User: The target is a sugar phosphate isomerase/epimerase family protein from Streptococcus pneumoniae, possibly a single domain of it, and the binder is a nanobody. How does the starting design sit?

Target sequence: MLILYIPFMEGYEVPNLFSINIKKYAEAKDIFYRFLEICVLLNSKYLIMHGPLQNCDWDNSIDRIKFFISEAKKYNVDIAIENKDYTLFYCPKRIILLKEQLESDNWGFVLDFKSAWKANISLIDMVEAMGDRLLFSHVSFRDLENHKYGIPFQKFDKSVYEIFSYMKEKYKTPRYVIEVDLVESEIDIIRTISHVEELL

Starting nanobody: QVQLQESGGGLVQAGGSLRLSCAASGTSLTISIFGWYRQAPGKERELVAGIFDDGFTLYADSVKSRFTISRDNAKNTVYLQMNSLKPEDTAVYYCAALLERGDAPLYWGQGTQVTVSS

The two are predicted to dock like this:
């Protein structure tokens, strides 16, 4: 199943949701509410959030995430927390700790393949950590020889085959969104879609 | 609590224009967003255009450059100017409103039929 993904696209972030600067945080909250309203207009179920930078205070970050989840619930929107190599939520230990500290039924995770690879984290380990809170995955490929991640399909990758196989065993209806960088032509997209469909 | 009344629908030939209006009424209103949606027979309801209280707008790709959404905050009224109409624009058009923060459900009008003949 492919899911439409709106405007927390690559290169956009909700800036300063975890800032200690009062003015920047107030501005970030206004942007957050604007995106909740857009979700209502578009009947979008999810609002994707990347999480705090690694230098942010854990406890303050959790308190804010609880607040964002509570506010999103008023709009019937689920918060989808995406792993990023540069945030507090980069690894399985942090994902497990986050799950232990959050409640409510209107949140979960997005597994971003690129970010797990950039953090040198096993995709299977991330899926196990995310567990029943995994909502969908951002699928991409890599070129280990040239240290490129998050790219279109180029050649068979045992790790990608293994994660798709594992996902089919673990979940009844695993869901995927193709999210790739460095696209040179529509042929790159067509080949990537075809390969993902073979893995389903 | 909020009531929305559409007007301005009708039959028009392809290439023609229509202007839809929707007035909101209720006890005490601050409307964050107005939206226009449409539903063709056998299809799901889709967003056509949206407008925020600060004037920011969104459009479906299929209507971009042909349709213009606007609002009059003093009258709590939203408009949809539809130009260069095509038979594919034939649908029931619905007005929707979202109140200021803390009121998540959209309020809906009853709809107005727009029919574009070839």
């Amino acid at each position: 199943m492919l899911i439409l993904y709106i405007p927390f696209m690559e290169g956009y972030e909700v800036p300063n949701l975890f800032s200690i600067n009062i003015k920047k945080y107030a501005e970030a909250k206004d942007i957050f509410y604007r995106f909740l309203e857009i979700c209502v207009l578009l009947n979008s179920k999810y609002l994707i959030m990347h999480g705090p930078l690694q230098n942010c205070d854990w406890d303050n970050s959790i308190d804010r995430i609880k607040f964002f989840i509570s506010e999103a619930k008023k709009y019937n929107v689920d918060i989808a927390i995406e792993n990023k190599d540069y945030t507090l939520f980069y690894c399985p230990k942090r994902i497990i700790l986050l799950k232990e500290q959050l409640e409510s039924d209107n949140w979960g995770f997005v597994l971003d393949f690129k970010s797990a690879w950039k953090a040198n984290i096993s995709l299977i380990d991330m899926v196990e950590a995310m567990g029943d809170r995994l909502l969908f995955s951002h699928v991409s490929f890599r070129d280990l020889e040239n240290h490129k991640y998050g790219i279109p399909f180029q050649k068979f990758d045992k790790s990608v085959y293994e994660i798709f196989s594992y996902m089919k065993e673990k979940y009844k209806t695993p869901r995927y969104v193709i999210e790739v960088d460095l696209v040179e032509s529509e042929i790159d997209i067509i080949r990537t879609i075809s390969h993902v469909e073979e893995l389903l | 609590q909020v009531q929305l009344q559409e007007s301005g629908g009708g039959l028009v030939q392809a290439g023609g224009s229509l202007r839809l209006s929707c007035a909101a009424s209720g006890t005490s209103l601050t409307i964050s967003i107005f939206g226009w949606y449409r539903q063709a027979p056998g299809k799901e309801r889709e967003l056509v255009a949206g407008i925020f209280d600060d004037g920011f707008t969104l459009y479906a790709d299929s209507v971009k450059s042909r349709f213009t959404i606007s609002r009059d905050n003093a009258k709590n009224t939203v408009y949809l100017q539809m130009n260069s109409l095509k038979p594919e624009d034939t649908a029931v058009y619905y007005c929707a409103a979202l109140l200021e923060r803390g009121d998540a459900p959209l309020y809906w009008g009853q709809g107005t039929q727009v029919t574009v003949s070839s």

Reply: It lies against a helical surface. The binder's Ile33, Leu47, Phe52 and Leu58 cover a hydrophobic patch formed by the target's Ile38, Leu41 and Leu42. In CDR3, Leu98 and Leu106 meet the target's Val40, and Ala104 rests on its Tyr75. The binder's Ser32 hydrogen-bonds to target Glu37, its Tyr37 to the backbone of target Leu41, and its Asp54 forms a salt bridge with target Arg34.

All structures and binding outcomes here are computed, not measured. Numbering runs sequentially along each chain, not by an antibody scheme. Substitutions are always in the binder, and each mutant is built on and compared with the working design, the best so far.

User: What happens with Ser32 to Tyr and Leu58 to Gly?

Reply: This mutant is predicted to be strongly deleterious, and it has no reliable pose. Ser32 in CDR1 offers a small hydroxyl to the target's Glu37, while Leu58 in CDR2 covers its Ile38. Tyrosine may be too long for the first job, and glycine has no side chain for the second.

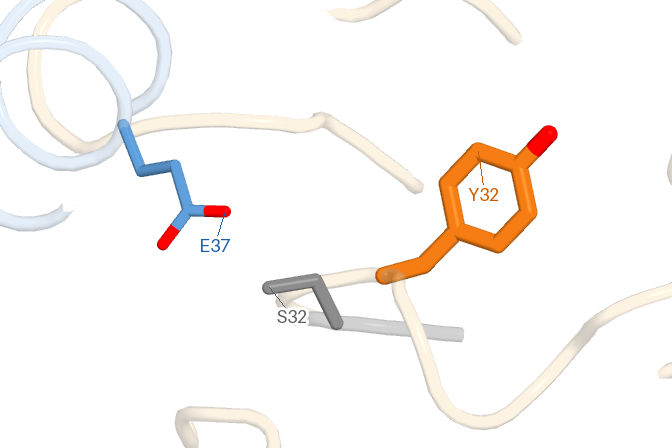
Ser32 to Tyr near target Glu37, overlaid on the earlier pose, with the old side chain gray, the new one orange and the target blue. The close-ups each come from a single predicted structure, whose polar contacts are dashed; the description keeps to bonds found in a majority of the models.

User: And Ile33 to Val with Leu98 to Phe?

Reply: The pair is expected to help, and it becomes the working design. Val33 keeps isoleucine's contacts with the target's Glu37 and Leu41. Phe98 still packs against target Glu37 and Val40, and its larger ring also reaches Tyr75. Nearby, binder Gly102 gains a backbone hydrogen bond to that tyrosine, and Ala104 meets target Lys74.

There are costs: Leu47 leaves target Leu42, Leu106 loosens from target Val40, and the binder's Arg101 approaches the like-charged target Arg34. Fuller packing around the tyrosine may outweigh these, though neither substitution is tested alone.

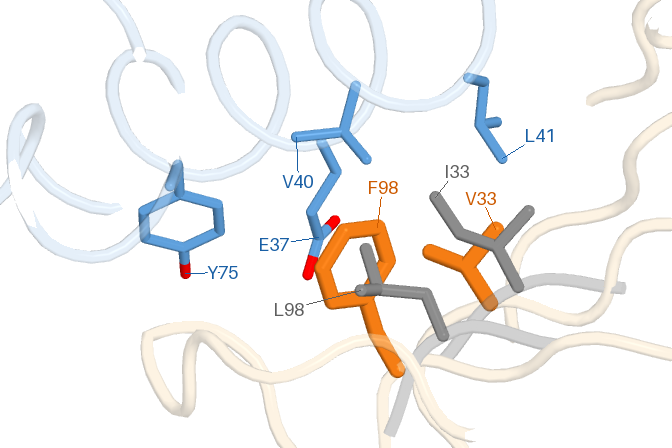
Leu98 to Phe and Ile33 to Val among target Glu37, Val40, Leu41 and Tyr75.

User: How about Asp54 to Leu and Gly102 to Gln?

Reply: They are expected to hurt badly, and no dependable pose emerges. Leucine cannot replace Asp54's salt bridge to the target's Arg34. Glutamine adds bulk where Gly102 brings the CDR3 backbone up to the target's Tyr75. Either could be responsible.

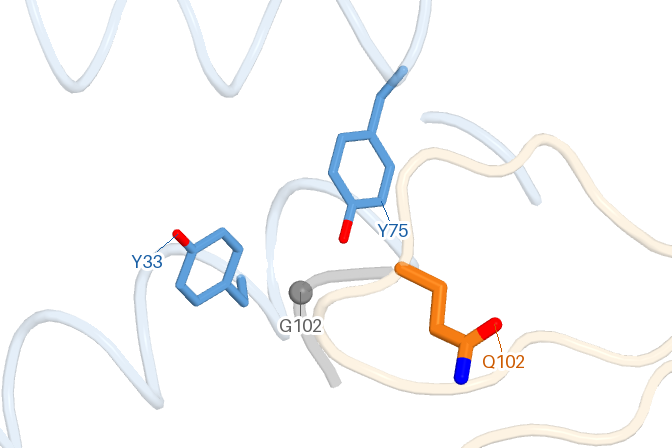
Gly102 to Gln beside target Tyr33 and Tyr75, overlaid on the earlier pose.

User: What about Ser32 to Asp with Glu100 to Arg?

Reply: The prediction is strongly deleterious, with the binder's placement uncertain. Aspartate puts a negative charge where Ser32 hydrogen-bonds to the target's Glu37, which suggests repulsion. Glu100 only grazes that same glutamate, and making it positive does not rescue the pair.

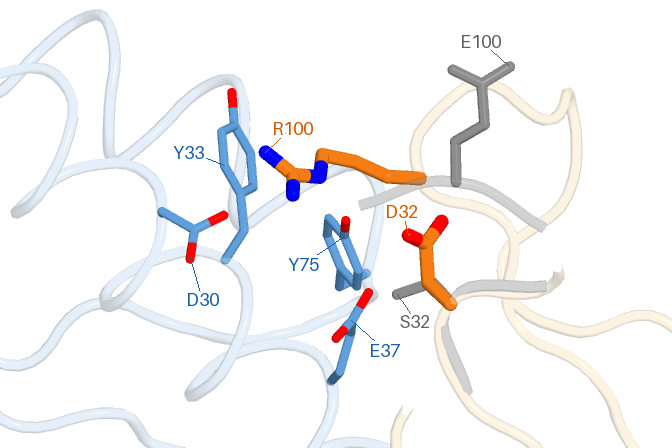
Glu100 to Arg and Ser32 to Asp near target Asp30, Tyr33, Glu37 and Tyr75, overlaid on the earlier pose.

User: What do Phe52 to Tyr and Gly102 to Asp do?

Reply: A large deleterious effect is predicted, without a trustworthy pose. Phe52 in CDR2 lies across the target's Arg34, Glu37, Ile38 and Leu41, where an added hydroxyl may be hard to accommodate. Aspartate brings both bulk and charge to the glycine's place beside target Tyr75.

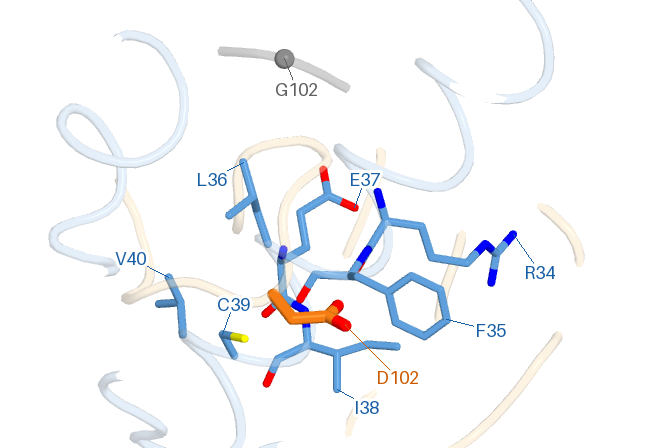
Gly102 to Asp, overlaid on the earlier pose, with target residues including Arg34, Glu37 and Val40.

User: Suppose Phe52 to Tyr comes with Ala104 to Tyr.

Reply: That is also expected to hurt greatly, and the pose is unresolved. Besides the hydroxyl at position 52, it puts a large ring where a methyl group fits against the target's Lys74 and Tyr75. Crowding is plausible at either site.

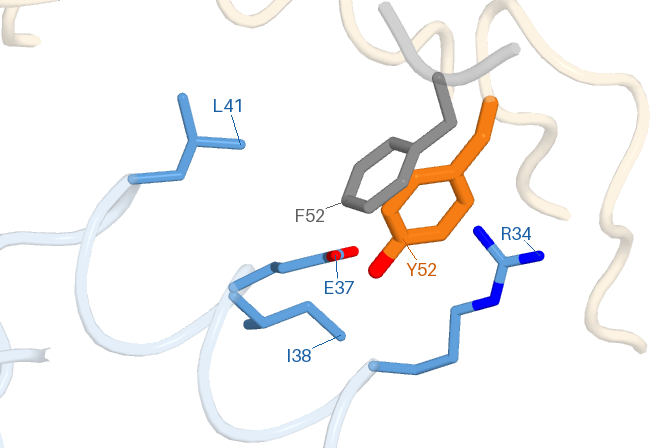
Phe52 to Tyr against target Arg34, Glu37, Ile38 and Leu41.

User: And Phe98 to Leu with Gly102 to Tyr?

Reply: Strongly deleterious, by prediction. Leu98 touches the same target residues as phenylalanine, but Tyr102 loses the backbone hydrogen bond and merely brushes the target's Glu71, Lys74 and Tyr75. New packing of binder Phe56 on target Arg34, and Leu106 on target Val40, does not compensate. The lost bond may matter, as may the smaller side chain at 98.

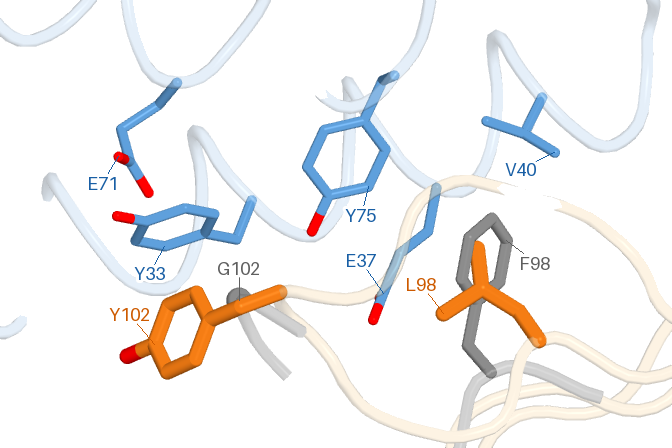
Phe98 to Leu and Gly102 to Tyr near target Glu37, Val40, Glu71 and Tyr75.

User: How does Arg101 to Tyr with Ala104 to Phe fare?

Reply: It is expected to hurt severely, leaving no credible pose. Although it lies near the target's Arg34, Arg101 packs against target Asp30 and Tyr33 and forms salt bridges with Asp30 and Glu37. Tyrosine cannot supply that charge, and phenylalanine may overfill Ala104's place against target Lys74 and Tyr75.

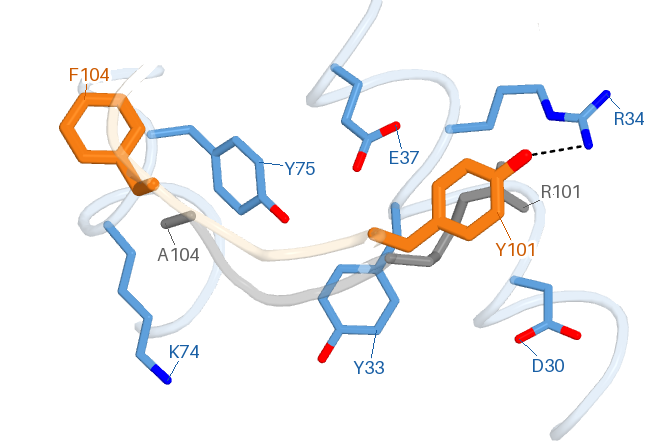
Arg101 to Tyr and Ala104 to Phe with target Asp30, Tyr33, Glu37, Lys74 and Tyr75.

User: What about Asp54 to Glu with Gly102 to Gln?

Reply: The pair is predicted to be highly deleterious, again with no settled pose. Glutamate keeps the charge that pairs with the target's Arg34, but reaches farther. Since Gln102 accompanies both replacements of Asp54, it could account for both results.

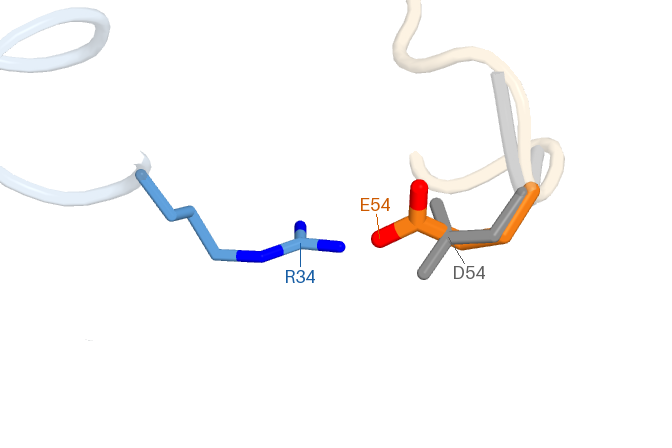
Asp54 to Glu near target Arg34, overlaid on the earlier pose.

User: And Val33 to Asn with Gly102 to Met?

Reply: These are expected to hurt a great deal, and the complex cannot be placed reliably. Asparagine puts a polar amide where valine packs against the target's Glu37 and Leu41. Methionine is another replacement for Gly102 to fare poorly, suggesting little room beside target Tyr75, though each comes with a second change.

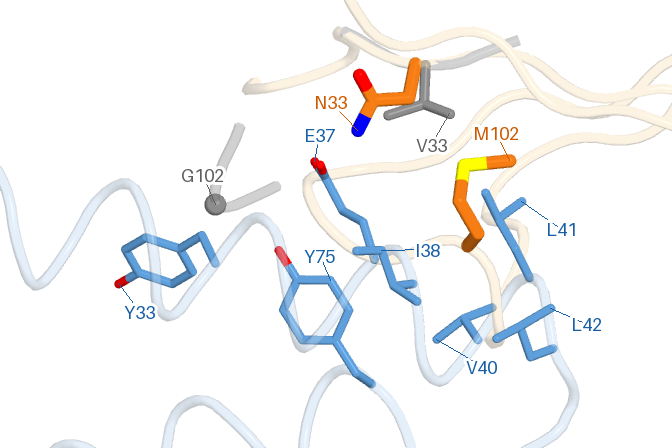
Gly102 to Met and Val33 to Asn near target Tyr33, Glu37, Leu41 and Tyr75, overlaid on the earlier pose.

User: What happens with Pro105 to Asp and Leu106 to Met?

Reply: This mutant is predicted to be beneficial and becomes the working design. Leu106 only skims the target's Val40, whereas the longer, flexible methionine packs against it. Position 105 has no lasting target contact before or after, though removing proline could let CDR3 adjust. The packing is the visible gain, but the credit cannot be separated.

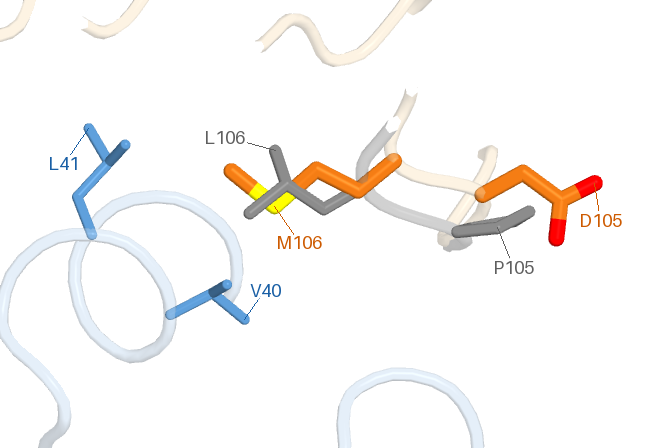
Leu106 to Met and Pro105 to Asp beside target Val40 and Leu41.

User: How about Glu100 to Ser and Asp103 to Gly?

Reply: They are expected to hurt substantially. In the working design, Asp103 now makes the backbone hydrogen bond to the target's Tyr75, and Gly103 loses it. Ser100 gives up a faint contact with target Glu37, while Arg101 stops packing on target Asp30 and Arg34. A more flexible loop may hold its neighbors less well.

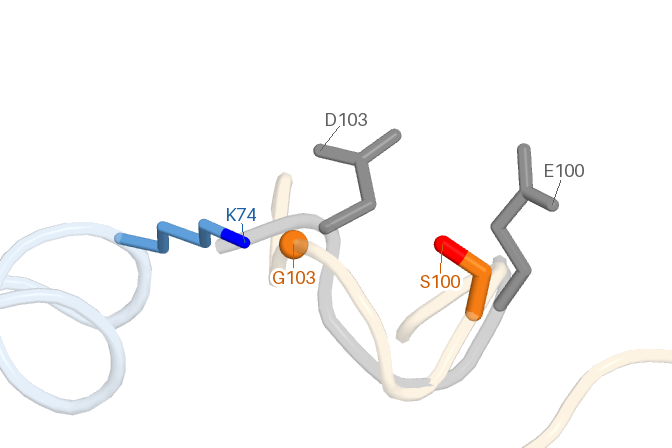
Glu100 to Ser and Asp103 to Gly near target Lys74, with the old binder overlaid on the new pose.

User: And Ile31 to Leu with Asp103 to Gly?

Reply: The predicted effect is strongly deleterious. Position 31 in CDR1 has no steady target contact either way. Gly103 keeps the bond to the target's Tyr75 here, so losing it cannot be the whole explanation for glycine's results. Arg101 again loses its packing on target Asp30.

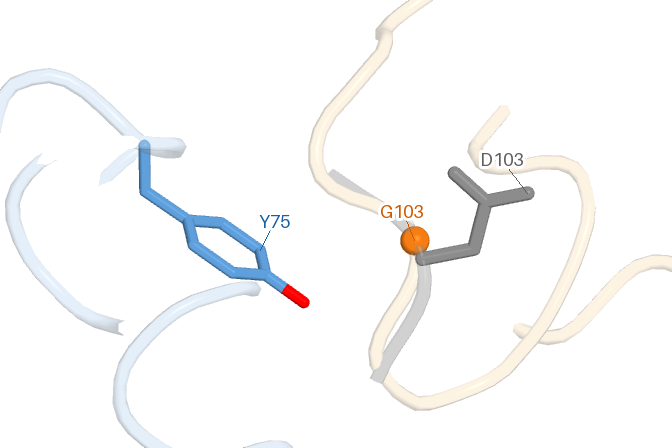
Asp103 to Gly beside target Tyr75.

User: What do Phe52 to Tyr and Glu100 to Lys do?

Reply: Together they are expected to hurt considerably. Tyr52 hydrogen-bonds to the backbone of target Arg34 and Ile38 but no longer packs on Glu37 or Leu41. Lys100 only grazes target Glu37. Binder Val33 also leaves target Leu41, Arg101 stops packing on target Arg34, and Asp103 loses its bond to target Tyr75. The new hydrogen bonds seem a poor trade.

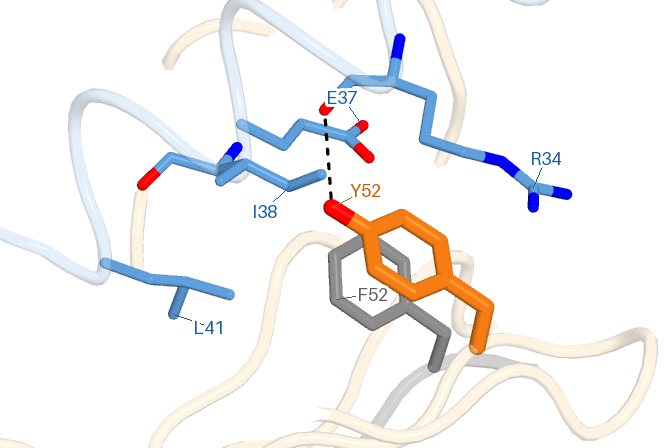
Phe52 to Tyr among target Arg34, Glu37, Ile38 and Leu41.

User: What about Ser28 to Asn with Glu100 to Ser?

Reply: This is predicted to be very deleterious, which the substituted residues' own contacts do not explain. Position 28 in CDR1 stays off the target, and Ser100 still brushes its Glu37. Yet Asp103 loses its bond to target Tyr75 and Met106 leaves target Val40, hinting at a shift in CDR3.

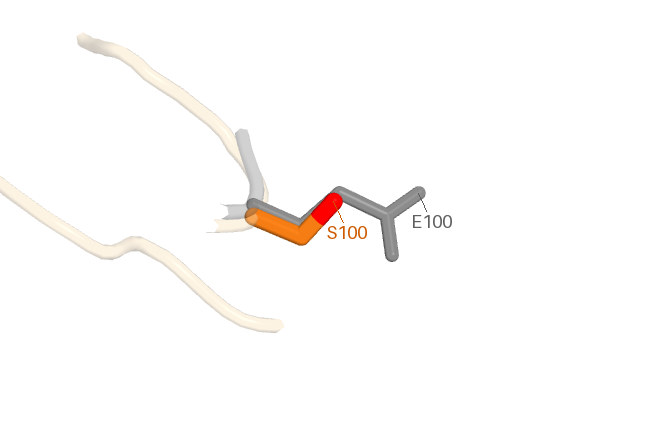
Glu100 to Ser, with no target residue near enough to draw.

User: And Asp53 to Thr with Asp103 to Gly?

Reply: The mutant is expected to hurt markedly. Neither residue at position 53 in CDR2 steadily touches the target. Gly103 loses the bond to target Tyr75, and Arg101 loses its packing and salt bridge with target Asp30. Easing Arg101 away from the like-charged target Arg34 is apparently not enough.

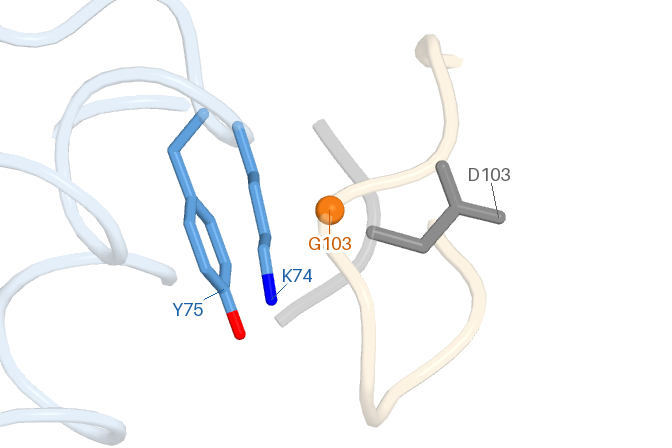
Asp103 to Gly near target Lys74 and Tyr75, with the old binder overlaid on the new pose.

User: How does Leu99 to Arg with Asp103 to Gly fare?

Reply: It is predicted to be severely deleterious, with no reliable pose to inspect. Leu99 has no stable target contact, so arginine might act through the shape of CDR3. Gly103, at the contact with target Tyr75, fares poorly with every partner substitution.

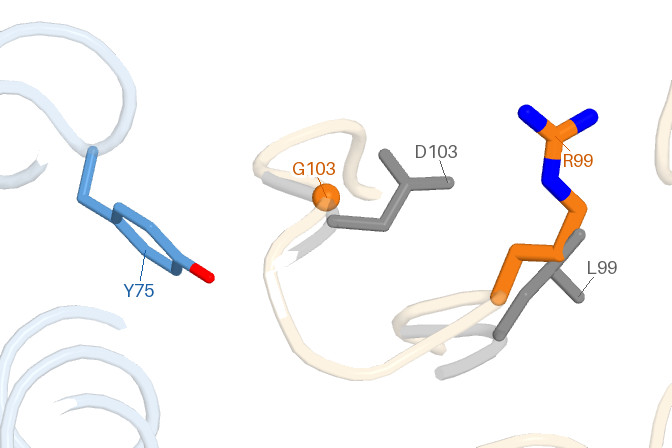
Asp103 to Gly and Leu99 to Arg near target Tyr75.

User: What about Phe56 to Glu and Asp103 to Leu?

Reply: The pair is expected to hurt, though less drastically. Glu56 in CDR2 trades packing on the target's Arg34 for a salt bridge, while Leu103 loses the bond to target Tyr75. Val33 and Phe52 both leave target Leu41, and Arg101 stops packing on target Arg34. The added charge pair does not appear to repay those losses.

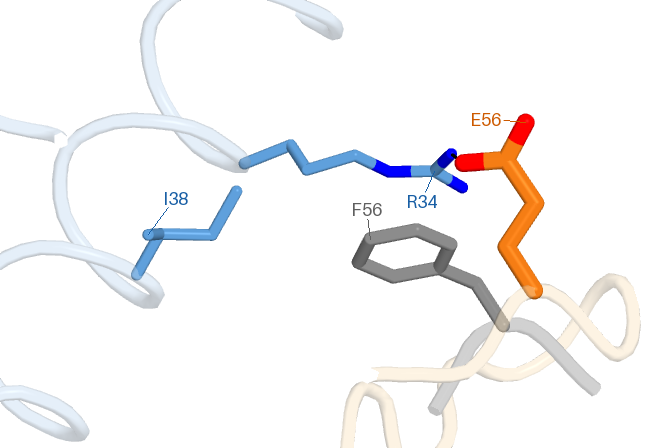
Phe56 to Glu beside target Arg34 and Ile38.

User: Which design comes out best overall?

Reply: The one carrying Ile33 to Val, Leu98 to Phe, Pro105 to Asp and Leu106 to Met. It is predicted to bind far better than the start, with moderate confidence in the modelled interface.

Final nanobody: QVQLQESGGGLVQAGGSLRLSCAASGTSLTISVFGWYRQAPGKERELVAGIFDDGFTLYADSVKSRFTISRDNAKNTVYLQMNSLKPEDTAVYYCAAFLERGDADMYWGQGTQVTVSS

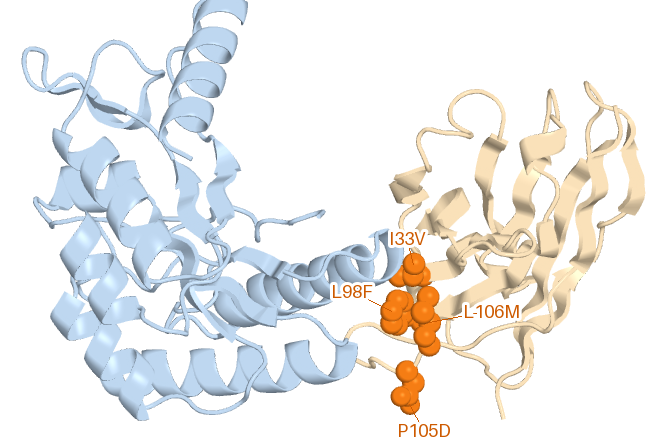
The final complex, with the target pale blue, the binder pale orange and the side chains that differ from the start as orange spheres.

User: What does this target want from a binder?

Reply: The predictions favor nonpolar cover for the target's Ile38, Val40, Leu41 and Leu42. The binder supplies it with valine at 33, phenylalanine at 52 and 98, leucine at 47 and 58, tyrosine at 37 and methionine at 106.

Around that patch, they favor matched polar groups: Ser32 for target Glu37, Arg101 for target Asp30 and Glu37, and Asp54 for target Arg34, with Phe56 packed alongside. Near target Lys74 and Tyr75, they favor a close CDR3 backbone with Gly102, Asp103 and Ala104.

They disfavor bulk at 102 or 104, glycine at 103, tyrosine at 52, tyrosine or aspartate at 32, replacing Glu100, and trading packing for isolated polar bonds. Because every substitution comes in a pair, these preferences remain inferences, firmest where they recur with different partners.